# An antibody Fv against a RelE/StbE family toxin

The starting design was an antibody Fv placed against the N-terminal strand of its target, a RelE/StbE family mRNA interferase toxin from a type II toxin-antitoxin system of Pseudomonadota. All structures and effects on binding described here were computed, and none was measured in a laboratory.

Target sequence: MKTYELKFRETALKEWRQLDSTVRKQFLKKLEERVVTPHVASARLSGMADCYKIKLVASGYRLVYQVVDGELVVLVIAIGKREADEAYRKARTRLG

Starting design: VH: QITLKESGPTLVKPTQTLTLTCTFSGFDDGGDLAGFSWIRQPPGKALEWLASIYYKDKKVYNPSLKSRLTVTKDTSKNQVVLTMTNMDPVDTATYYCARIVRNALKYWGQGTLVTVSS VL: DIQMTQSPSSLSTSVGDRVTITCRASQDISNNLAWYQQKPGKAPKLLIYDASKLLSGVASRFSGSGSGTDFTFTISSLQPEDVATYFCQQYKSLSFTFGQGTKLEIK

The two are predicted to dock like this:
Amino acid sequence: MKTYELKFRETALKEWRQLDSTVRKQFLKKLEERVVTPHVASARLSGMADCYKIKLVASGYRLVYQVVDGELVVLVIAIGKREADEAYRKARTRLG
Amino acid sequence: QITLKESGPTLVKPTQTLTLTCTFSGFDDGGDLAGFSWIRQPPGKALEWLASIYYKDKKVYNPSLKSRLTVTKDTSKNQVVLTMTNMDPVDTATYYCARIVRNALKYWGQGTLVTVSS
Amino acid sequence: DIQMTQSPSSLSTSVGDRVTITCRASQDISNNLAWYQQKPGKAPKLLIYDASKLLSGVASRFSGSGSGTDFTFTISSLQPEDVATYFCQQYKSLSFTFGQGTKLEIK
Repeated sequence: MKTYELKFRETALKEWRQLDSTVRKQFLKKLEERVVTPHVASARLSGMADCYKIKLVASGYRLVYQVVDGELVVLVIAIGKREADEAYRKARTRLG
Repeated sequence: QITLKESGPTLVKPTQTLTLTCTFSGFDDGGDLAGFSWIRQPPGKALEWLASIYYKDKKVYNPSLKSRLTVTKDTSKNQVVLTMTNMDPVDTATYYCARIVRNALKYWGQGTLVTVSS
Repeated sequence: DIQMTQSPSSLSTSVGDRVTITCRASQDISNNLAWYQQKPGKAPKLLIYDASKLLSGVASRFSGSGSGTDFTFTISSLQPEDVATYFCQQYKSLSFTFGQGTKLEIK
């Protein structure tokens, strides 16, 4: 049961705290799996090193995290709605 | 940013129950997924692992001490609590809480010395 | 239980010297080993995980090697601030066990 540490960039933490509690619990369920096995090939985002997505299909939310192996961290970069690839655009800007 | 601090009595009489609290802070998700360990170190001696608590309330105890130990976690209070029954002078040690990351102990509290004597 | 036997129990050497500390596990632990530094009066500090991987922010003079049962911790050039006790820890089992420690002093 080797789990990475879950952390948030400051901007992503604000987005996390603004989520409805139901959506936040759904993300936590997914993150429980990702902190154990954070490198998920099917979720890998091109153009952003070691970045991965989590999709909540029913709620239409997306979350982007980066794996920081040297710190043993799963770092949440951005959270947003599906429309206009909001989370992916934010993540690209924030990783800059 | 992440901090852990042990608190509780510094002096305990033999046969009494020790209750130690680890207050944690700096966890973005409130510590729901976090695992913690309790470790002790008698003065000038080796570290001894006591207990761990993981998410979903999974608990693991040192087999030689299991009958004396209880560990709980309450993320709403930012606390991990260790209870150790039937204290004896050989249990005199500095008690640490630590944050488990990939089963290594990445963050440690400063420790609290607990002396067991009459 | 997995026993960790650490040697030497103490070591006195000079600034600039190479320091080598070993841990032996009673059974195969693969790379499930960490090294800690503990300065007097302080909590342990994690330096190395998975036998050989330095945590971010740890000085490059520290290194670890080994797999299976035999593990080595090295300080390439001892500095005055490295005076401490060093411990290994296995985490192949969730019942963690530590080496008894190596007290490092400067001559």

Binder residues are marked HC (heavy chain) or LC (light chain) and numbered sequentially along each chain, not by an antibody scheme.

CDR-H3 lay at the centre of the site. HC Val101 and HC Arg102 rested on target Tyr4 and Leu72, while HC Lys106 and HC Tyr107 made polar contacts with target Glu5. On one side, CDR-H1 covered target Leu6 and Phe8 in the strand and Leu13, Leu31 and Val35 in the helices, and CDR-H2 reached target Met1 and Glu32. On the other, the light chain met target Lys2 and the loop containing Asp69 and Gly70.

Each mutant was made from, and compared with, the best design at that point, called the parent sequence.

## HC Arg99→Gly

HC Arg99→Gly was predicted to be severely damaging, and the parent sequence was kept. This CDR-H3 arginine had only grazed target Glu5, yet without it the Fv could not be placed on the target with confidence. So slight a contact hardly explains the result. The side chain may have supported the shape of CDR-H3, which a flexible glycine could have loosened.

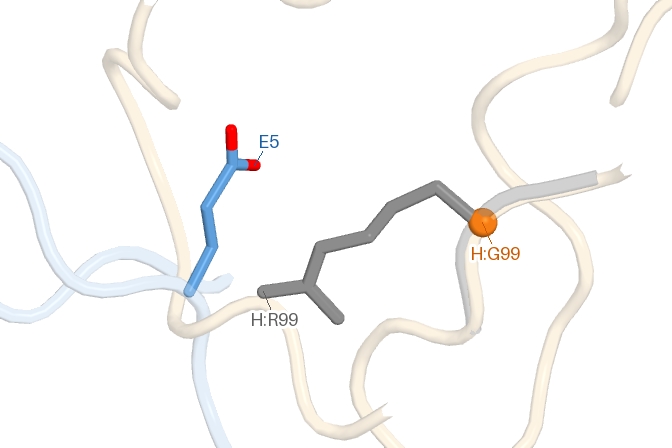
HC Arg99→Gly near target Glu5, with the mutant laid onto the earlier design's pose, the old side chain in gray, the new one in orange and the target in blue. The close-ups each come from a single predicted structure, whose polar contacts are dashed; the discussion ignores those that don't recur across predictions.

## HC Gly35→Ser

Predicted affinity rose with HC Gly35→Ser, and this mutant became the parent sequence. Neither residue at this CDR-H1 position made a persistent contact with the target, although HC Tyr55 gained packing against target Thr3. The benefit was probably indirect, perhaps because serine restricts the backbone more than glycine does.

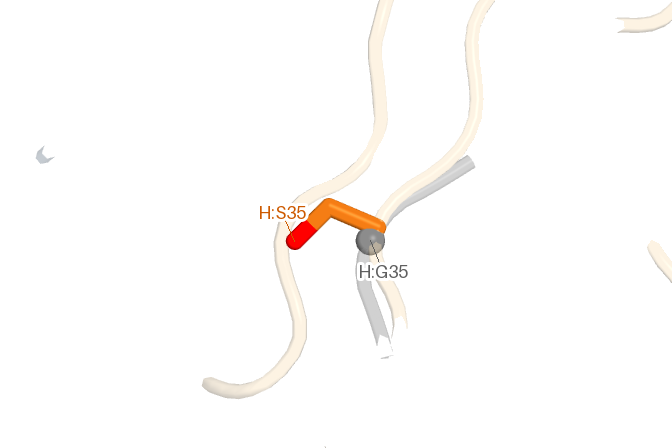
HC Gly35→Ser, with no target residue close enough to be drawn.

## LC Asn32→Gln

LC Asn32→Gln was predicted to be tolerated, with no clear gain, and was not adopted. Both amides hydrogen-bonded from CDR-L1 to target Lys2, so the longer side chain apparently did the same job.

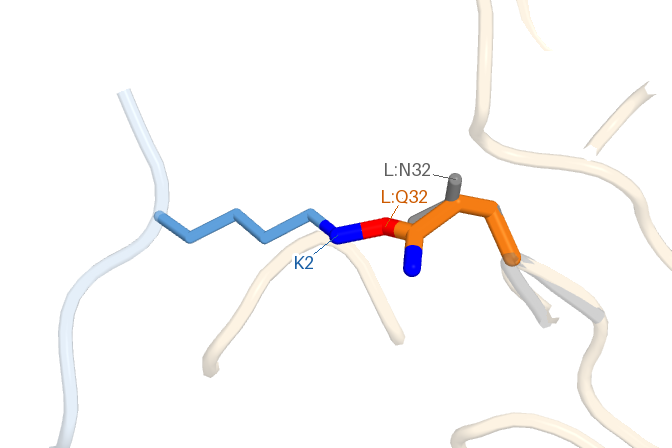
LC Asn32→Gln beside target Lys2.

## HC Asp29→Trp

The HC Asp29→Trp mutant was predicted to bind more weakly and was set aside. The CDR-H1 aspartate had leaned on target Leu6. Tryptophan also reached target Phe8 and Leu28, and HC Arg99 gained a salt bridge with target Glu5.

These added contacts do not explain the loss. An indole suits a hydrophobic patch chemically, but fitting its bulk here may have strained the loop.

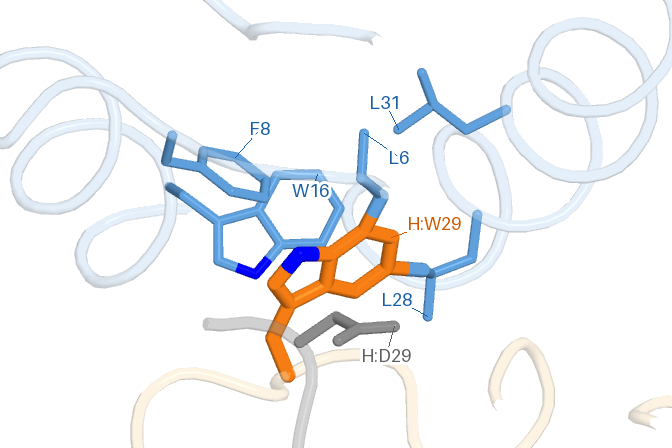
HC Asp29→Trp among target Leu6, Phe8, Trp16, Leu28 and Leu31.

## HC Arg102→Trp

HC Arg102→Trp was predicted to be advantageous and was carried forward. The CDR-H3 arginine had lain against target Lys2, Tyr4 and Leu72, with its positive charge close to that of the lysine. Tryptophan preserved this packing and the main-chain hydrogen bond to target Thr3. It also packed against that threonine, which HC Tyr55 ceased to do.

The gain plausibly came from removing charge repulsion while laying a broad, neutral ring on a largely nonpolar surface.

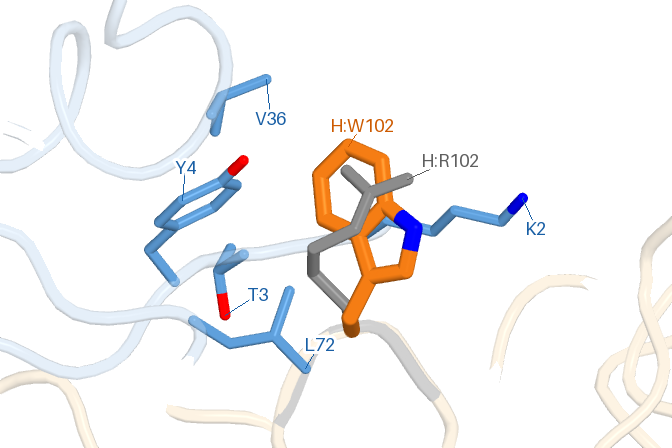
HC Arg102→Trp with target Lys2, Thr3, Tyr4, Val36 and Leu72.

## HC Val101→Tyr / LC Asn32→Gln / LC Tyr49→Val

With HC Val101→Tyr / LC Asn32→Gln / LC Tyr49→Val, predicted affinity fell, so the parent sequence stood. HC Tyr101 stayed against target Glu5 and Leu72 and hydrogen-bonded to the backbone of Glu71, but lost the valine's contact with target Tyr4. In the framework, LC Val49 only brushed target Leu72, where tyrosine had packed while also bonding to the backbone of target Asp69. LC Gln32 kept the bond to target Lys2.

Elsewhere, HC Trp102 and HC Lys106 lost their hydrogen bonds to the target backbone, and the lysine came near the like charge of target Lys7. HC Leu33 left target Val35, while HC Tyr55 gained contacts with target Thr3 and Glu32. Since LC Asn32→Gln had been neutral alone, the other two substitutions were the likelier causes, but their effects could not be separated.

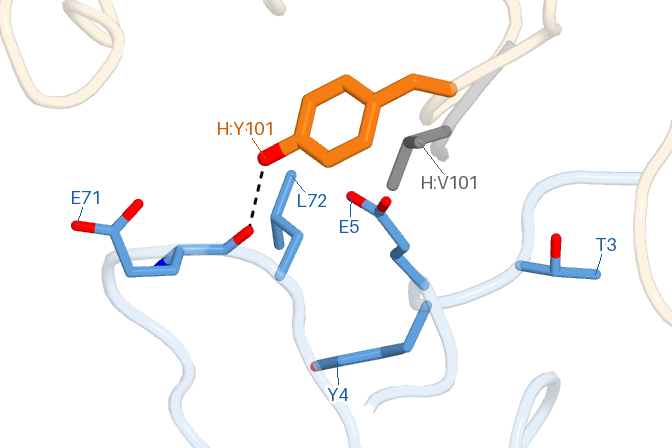
HC Val101→Tyr with target Thr3, Tyr4, Glu5, Glu71 and Leu72.

## HC Asp28→Ser / HC Leu33→Ile / HC Trp102→Arg

The mutant carrying HC Asp28→Ser / HC Leu33→Ile / HC Trp102→Arg was predicted to bind far worse and was discarded. In CDR-H1, HC Ser28 still touched target Phe8, but lacked the aspartate's hydrogen bond to that residue's backbone and its contact with target Leu13. HC Ile33 remained on target Glu32 and Val35 while exchanging Leu6 for Leu28 and Leu31. HC Arg102 returned a positive charge to the vicinity of target Lys2 and gave up packing on Thr3.

Undoing the earlier tryptophan substitution probably accounted for part of the loss. Its size suggests that the CDR-H1 changes also contributed, though neither was tested alone.

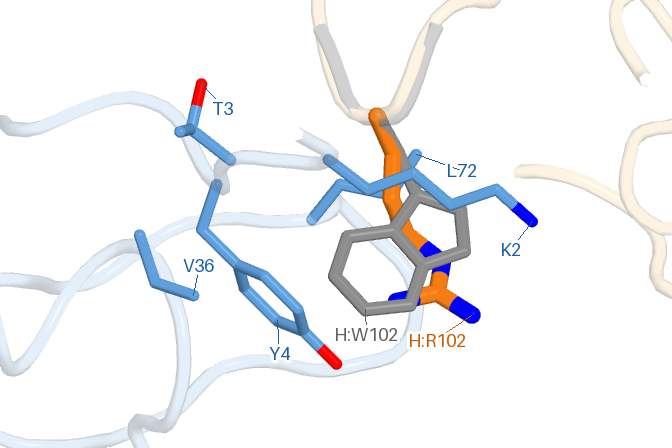
HC Trp102→Arg with target Lys2, Thr3, Tyr4, Val36 and Leu72.

## HC Asp32→Ala / HC Leu105→Phe / LC Ser93→Asn

The mutant carrying HC Asp32→Ala / HC Leu105→Phe / LC Ser93→Asn was predicted to bind more tightly, and all three substitutions entered the parent sequence. In CDR-H1, HC Ala32 sat against target Leu28, as the aspartate had. HC position 105 in CDR-H3 and LC position 93 in CDR-L3 had no lasting target contact before or after.

Removing a carboxylate from beside a leucine may have made that surface easier to bury, and the other changes may have adjusted loop support. No single substitution could be credited.

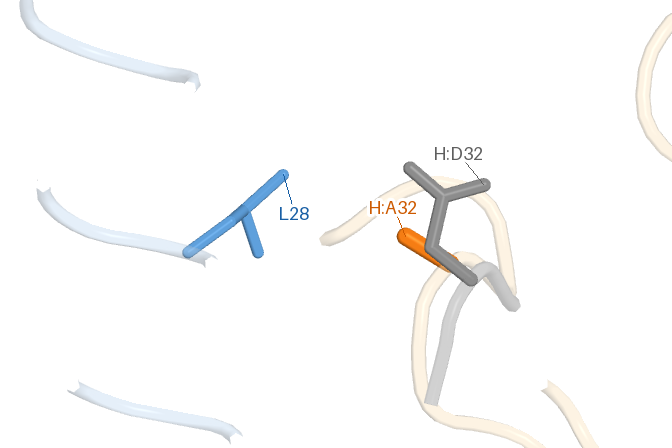
HC Asp32→Ala next to target Leu28.

## LC Ser56→Asp

Predicted affinity was essentially unchanged by LC Ser56→Asp, so serine stayed. In CDR-L2, aspartate retained the main-chain hydrogen bond with target Gly70 but lost the serine's additional bond to that backbone. It packed against target Gly70 and Glu71, close to the glutamate's negative charge. The new packing may have offset the poorer polar interactions.

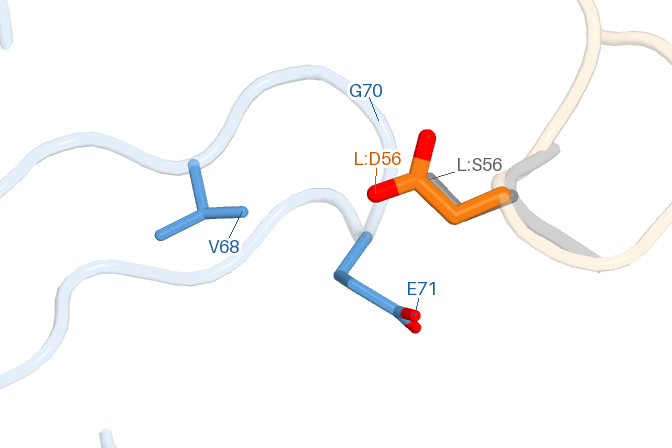
LC Ser56→Asp beside target Val68, Gly70 and Glu71.

## HC Tyr55→Asn / HC Asn103→Arg / HC Tyr107→Leu

Together, HC Tyr55→Asn / HC Asn103→Arg / HC Tyr107→Leu were predicted to be damaging, and none was retained. In CDR-H2, HC Asn55 replaced packing against target Glu32 with a hydrogen bond, and HC Lys56 now packed there. HC Arg103 touched target Lys2, as asparagine had. HC Leu107 made no consistent contact, whereas tyrosine had rested on target Glu5 and hydrogen-bonded to both Glu5 and Lys7. HC Trp102 also lost its packing on target Thr3.

Losing the HC Tyr107 contacts was a plausible cause, although the other substitutions could have shared the cost.

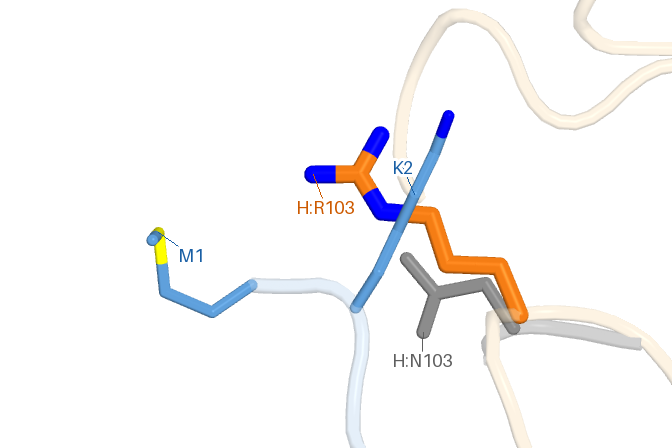
HC Asn103→Arg near target Met1 and Lys2.

## LC Asn32→Gln, revisited

Tried alone in the updated parent sequence, LC Asn32→Gln again left predicted affinity about level and was not kept. The hydrogen bond to target Lys2 persisted, supporting the view that either amide could serve here.

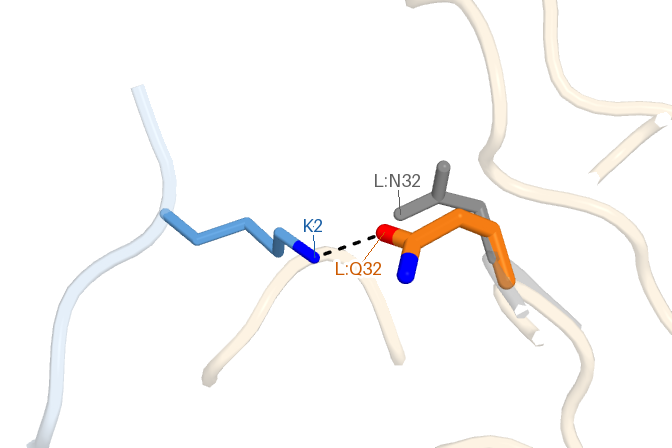
LC Asn32→Gln with target Lys2.

## LC Ser56→Thr

The LC Ser56→Thr mutant was predicted to bind about as well as the parent sequence, which remained in place. Threonine, also a hydroxyl-bearing residue, reproduced the serine's hydrogen bonds to the backbone of target Gly70. Its extra methyl group added no contact.

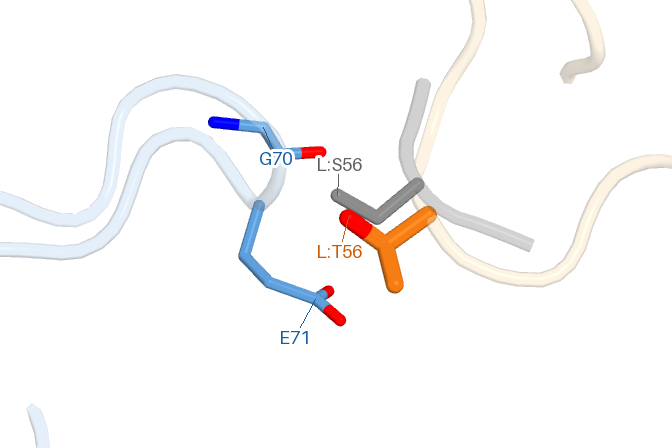
LC Ser56→Thr beside target Gly70 and Glu71.

## LC Tyr49→His

LC Tyr49→His was predicted to be tolerated without benefit, and tyrosine was retained. Histidine still lay against target Leu72 but made no hydrogen bond to the backbone of target Asp69. That bond therefore seemed dispensable, at least while a ring still covered the leucine, which the earlier valine had scarcely reached.

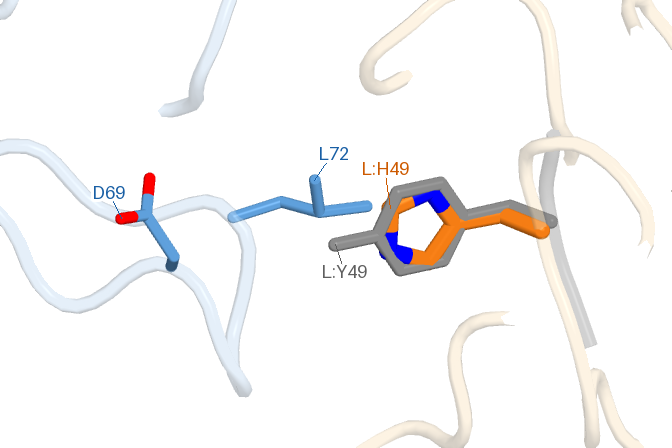
LC Tyr49→His with target Asp69 and Leu72.

## HC Lys106→Arg

HC Lys106→Arg made little difference to predicted affinity and was not carried forward. Either cation formed a salt bridge from CDR-H3 to target Glu5 and a hydrogen bond to the backbone of target Glu71, which probably explains their equivalence.

Nearby, HC Val101 lost packing on target Tyr4, HC Trp102 lost packing on target Thr3, and LC Ser56 lost its main-chain bond with target Gly70. HC Tyr55 gained a bond to the backbone of target Glu32. These shifts had no evident net cost.

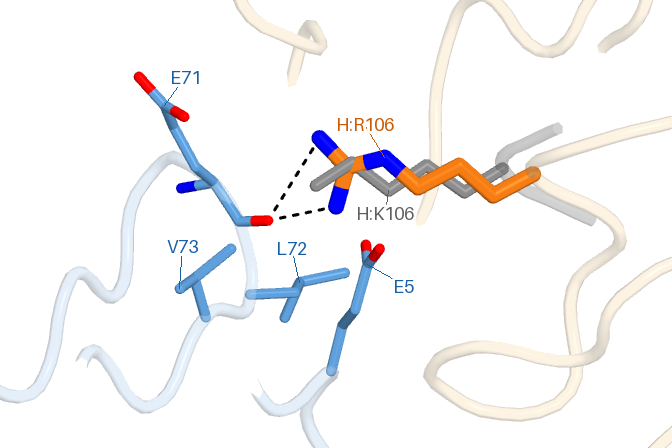
HC Lys106→Arg with target Glu5, Glu71, Leu72 and Val73.

## HC Val101→Gln

Predicted affinity fell with HC Val101→Gln, so valine stayed. Glutamine kept the packing on target Glu5 and Leu72 and added hydrogen bonds to Glu5 and the backbones of Glu71 and Leu72, but lost contact with target Tyr4. HC Lys106 switched its salt bridge from target Glu5 to Glu71, and HC Arg99 settled against target Glu5.

The new bonds may not have repaid the cost of burying an amide and rearranging its neighbours. As in the earlier mutant containing HC Tyr101, a larger, more polar residue seemed a poor match for this spot.

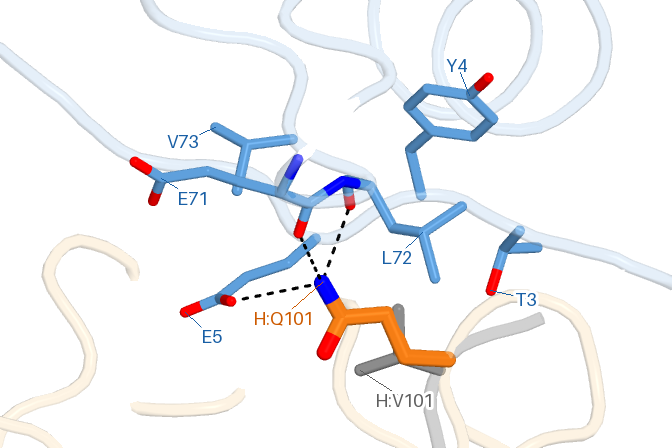
HC Val101→Gln among target Thr3, Tyr4, Glu5, Glu71, Leu72 and Val73.

## The resulting design

The best design overall carried HC Asp32→Ala / HC Gly35→Ser / HC Arg102→Trp / HC Leu105→Phe / LC Ser93→Asn. It was predicted to bind far better than the starting design, and its interface was modelled with confidence.

Final sequence: VH: QITLKESGPTLVKPTQTLTLTCTFSGFDDGGALASFSWIRQPPGKALEWLASIYYKDKKVYNPSLKSRLTVTKDTSKNQVVLTMTNMDPVDTATYYCARIVWNAFKYWGQGTLVTVSS VL: DIQMTQSPSSLSTSVGDRVTITCRASQDISNNLAWYQQKPGKAPKLLIYDASKLLSGVASRFSGSGSGTDFTFTISSLQPEDVATYFCQQYKNLSFTFGQGTKLEIK

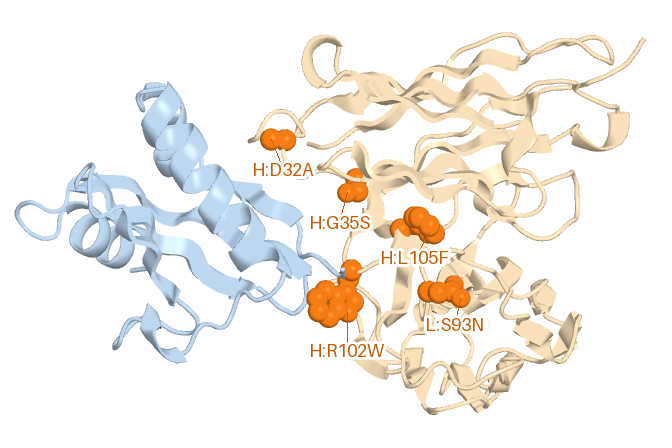
The whole final complex, with the target in pale blue, the binder in pale orange and the side chains that differ from the start as orange spheres.

## What this target wants from a binder

The predictions favored a nonpolar CDR-H3 centre over target Tyr4 and Leu72, with a compact valine at HC 101 and a large, neutral aromatic at HC 102 whose backbone paired with target Thr3. Beside it, target Glu5 was served by either lysine or arginine at HC 106 and by tyrosine at HC 107, which also reached target Lys7.

In the favored CDR-H1, HC Asp28 bonded to the backbone of target Phe8, while HC Ala32 and HC Leu33 met the hydrophobic helix face, although none of these was varied alone. The light chain was more permissive, accepting either amide at LC 32, tyrosine or histidine at LC 49, and serine, threonine or aspartate at LC 56. Residues with little or no target contact mattered too, with HC Ser35 and HC Arg99 both preferred to glycine.

The predictions argued against glycine at those supporting positions, a positive charge at HC 102 beside target Lys2, tryptophan at HC 29 and larger polar side chains at HC 101. At the latter two positions, new contacts came with weaker predicted binding, so added packing or hydrogen bonds alone were no guide to a better design.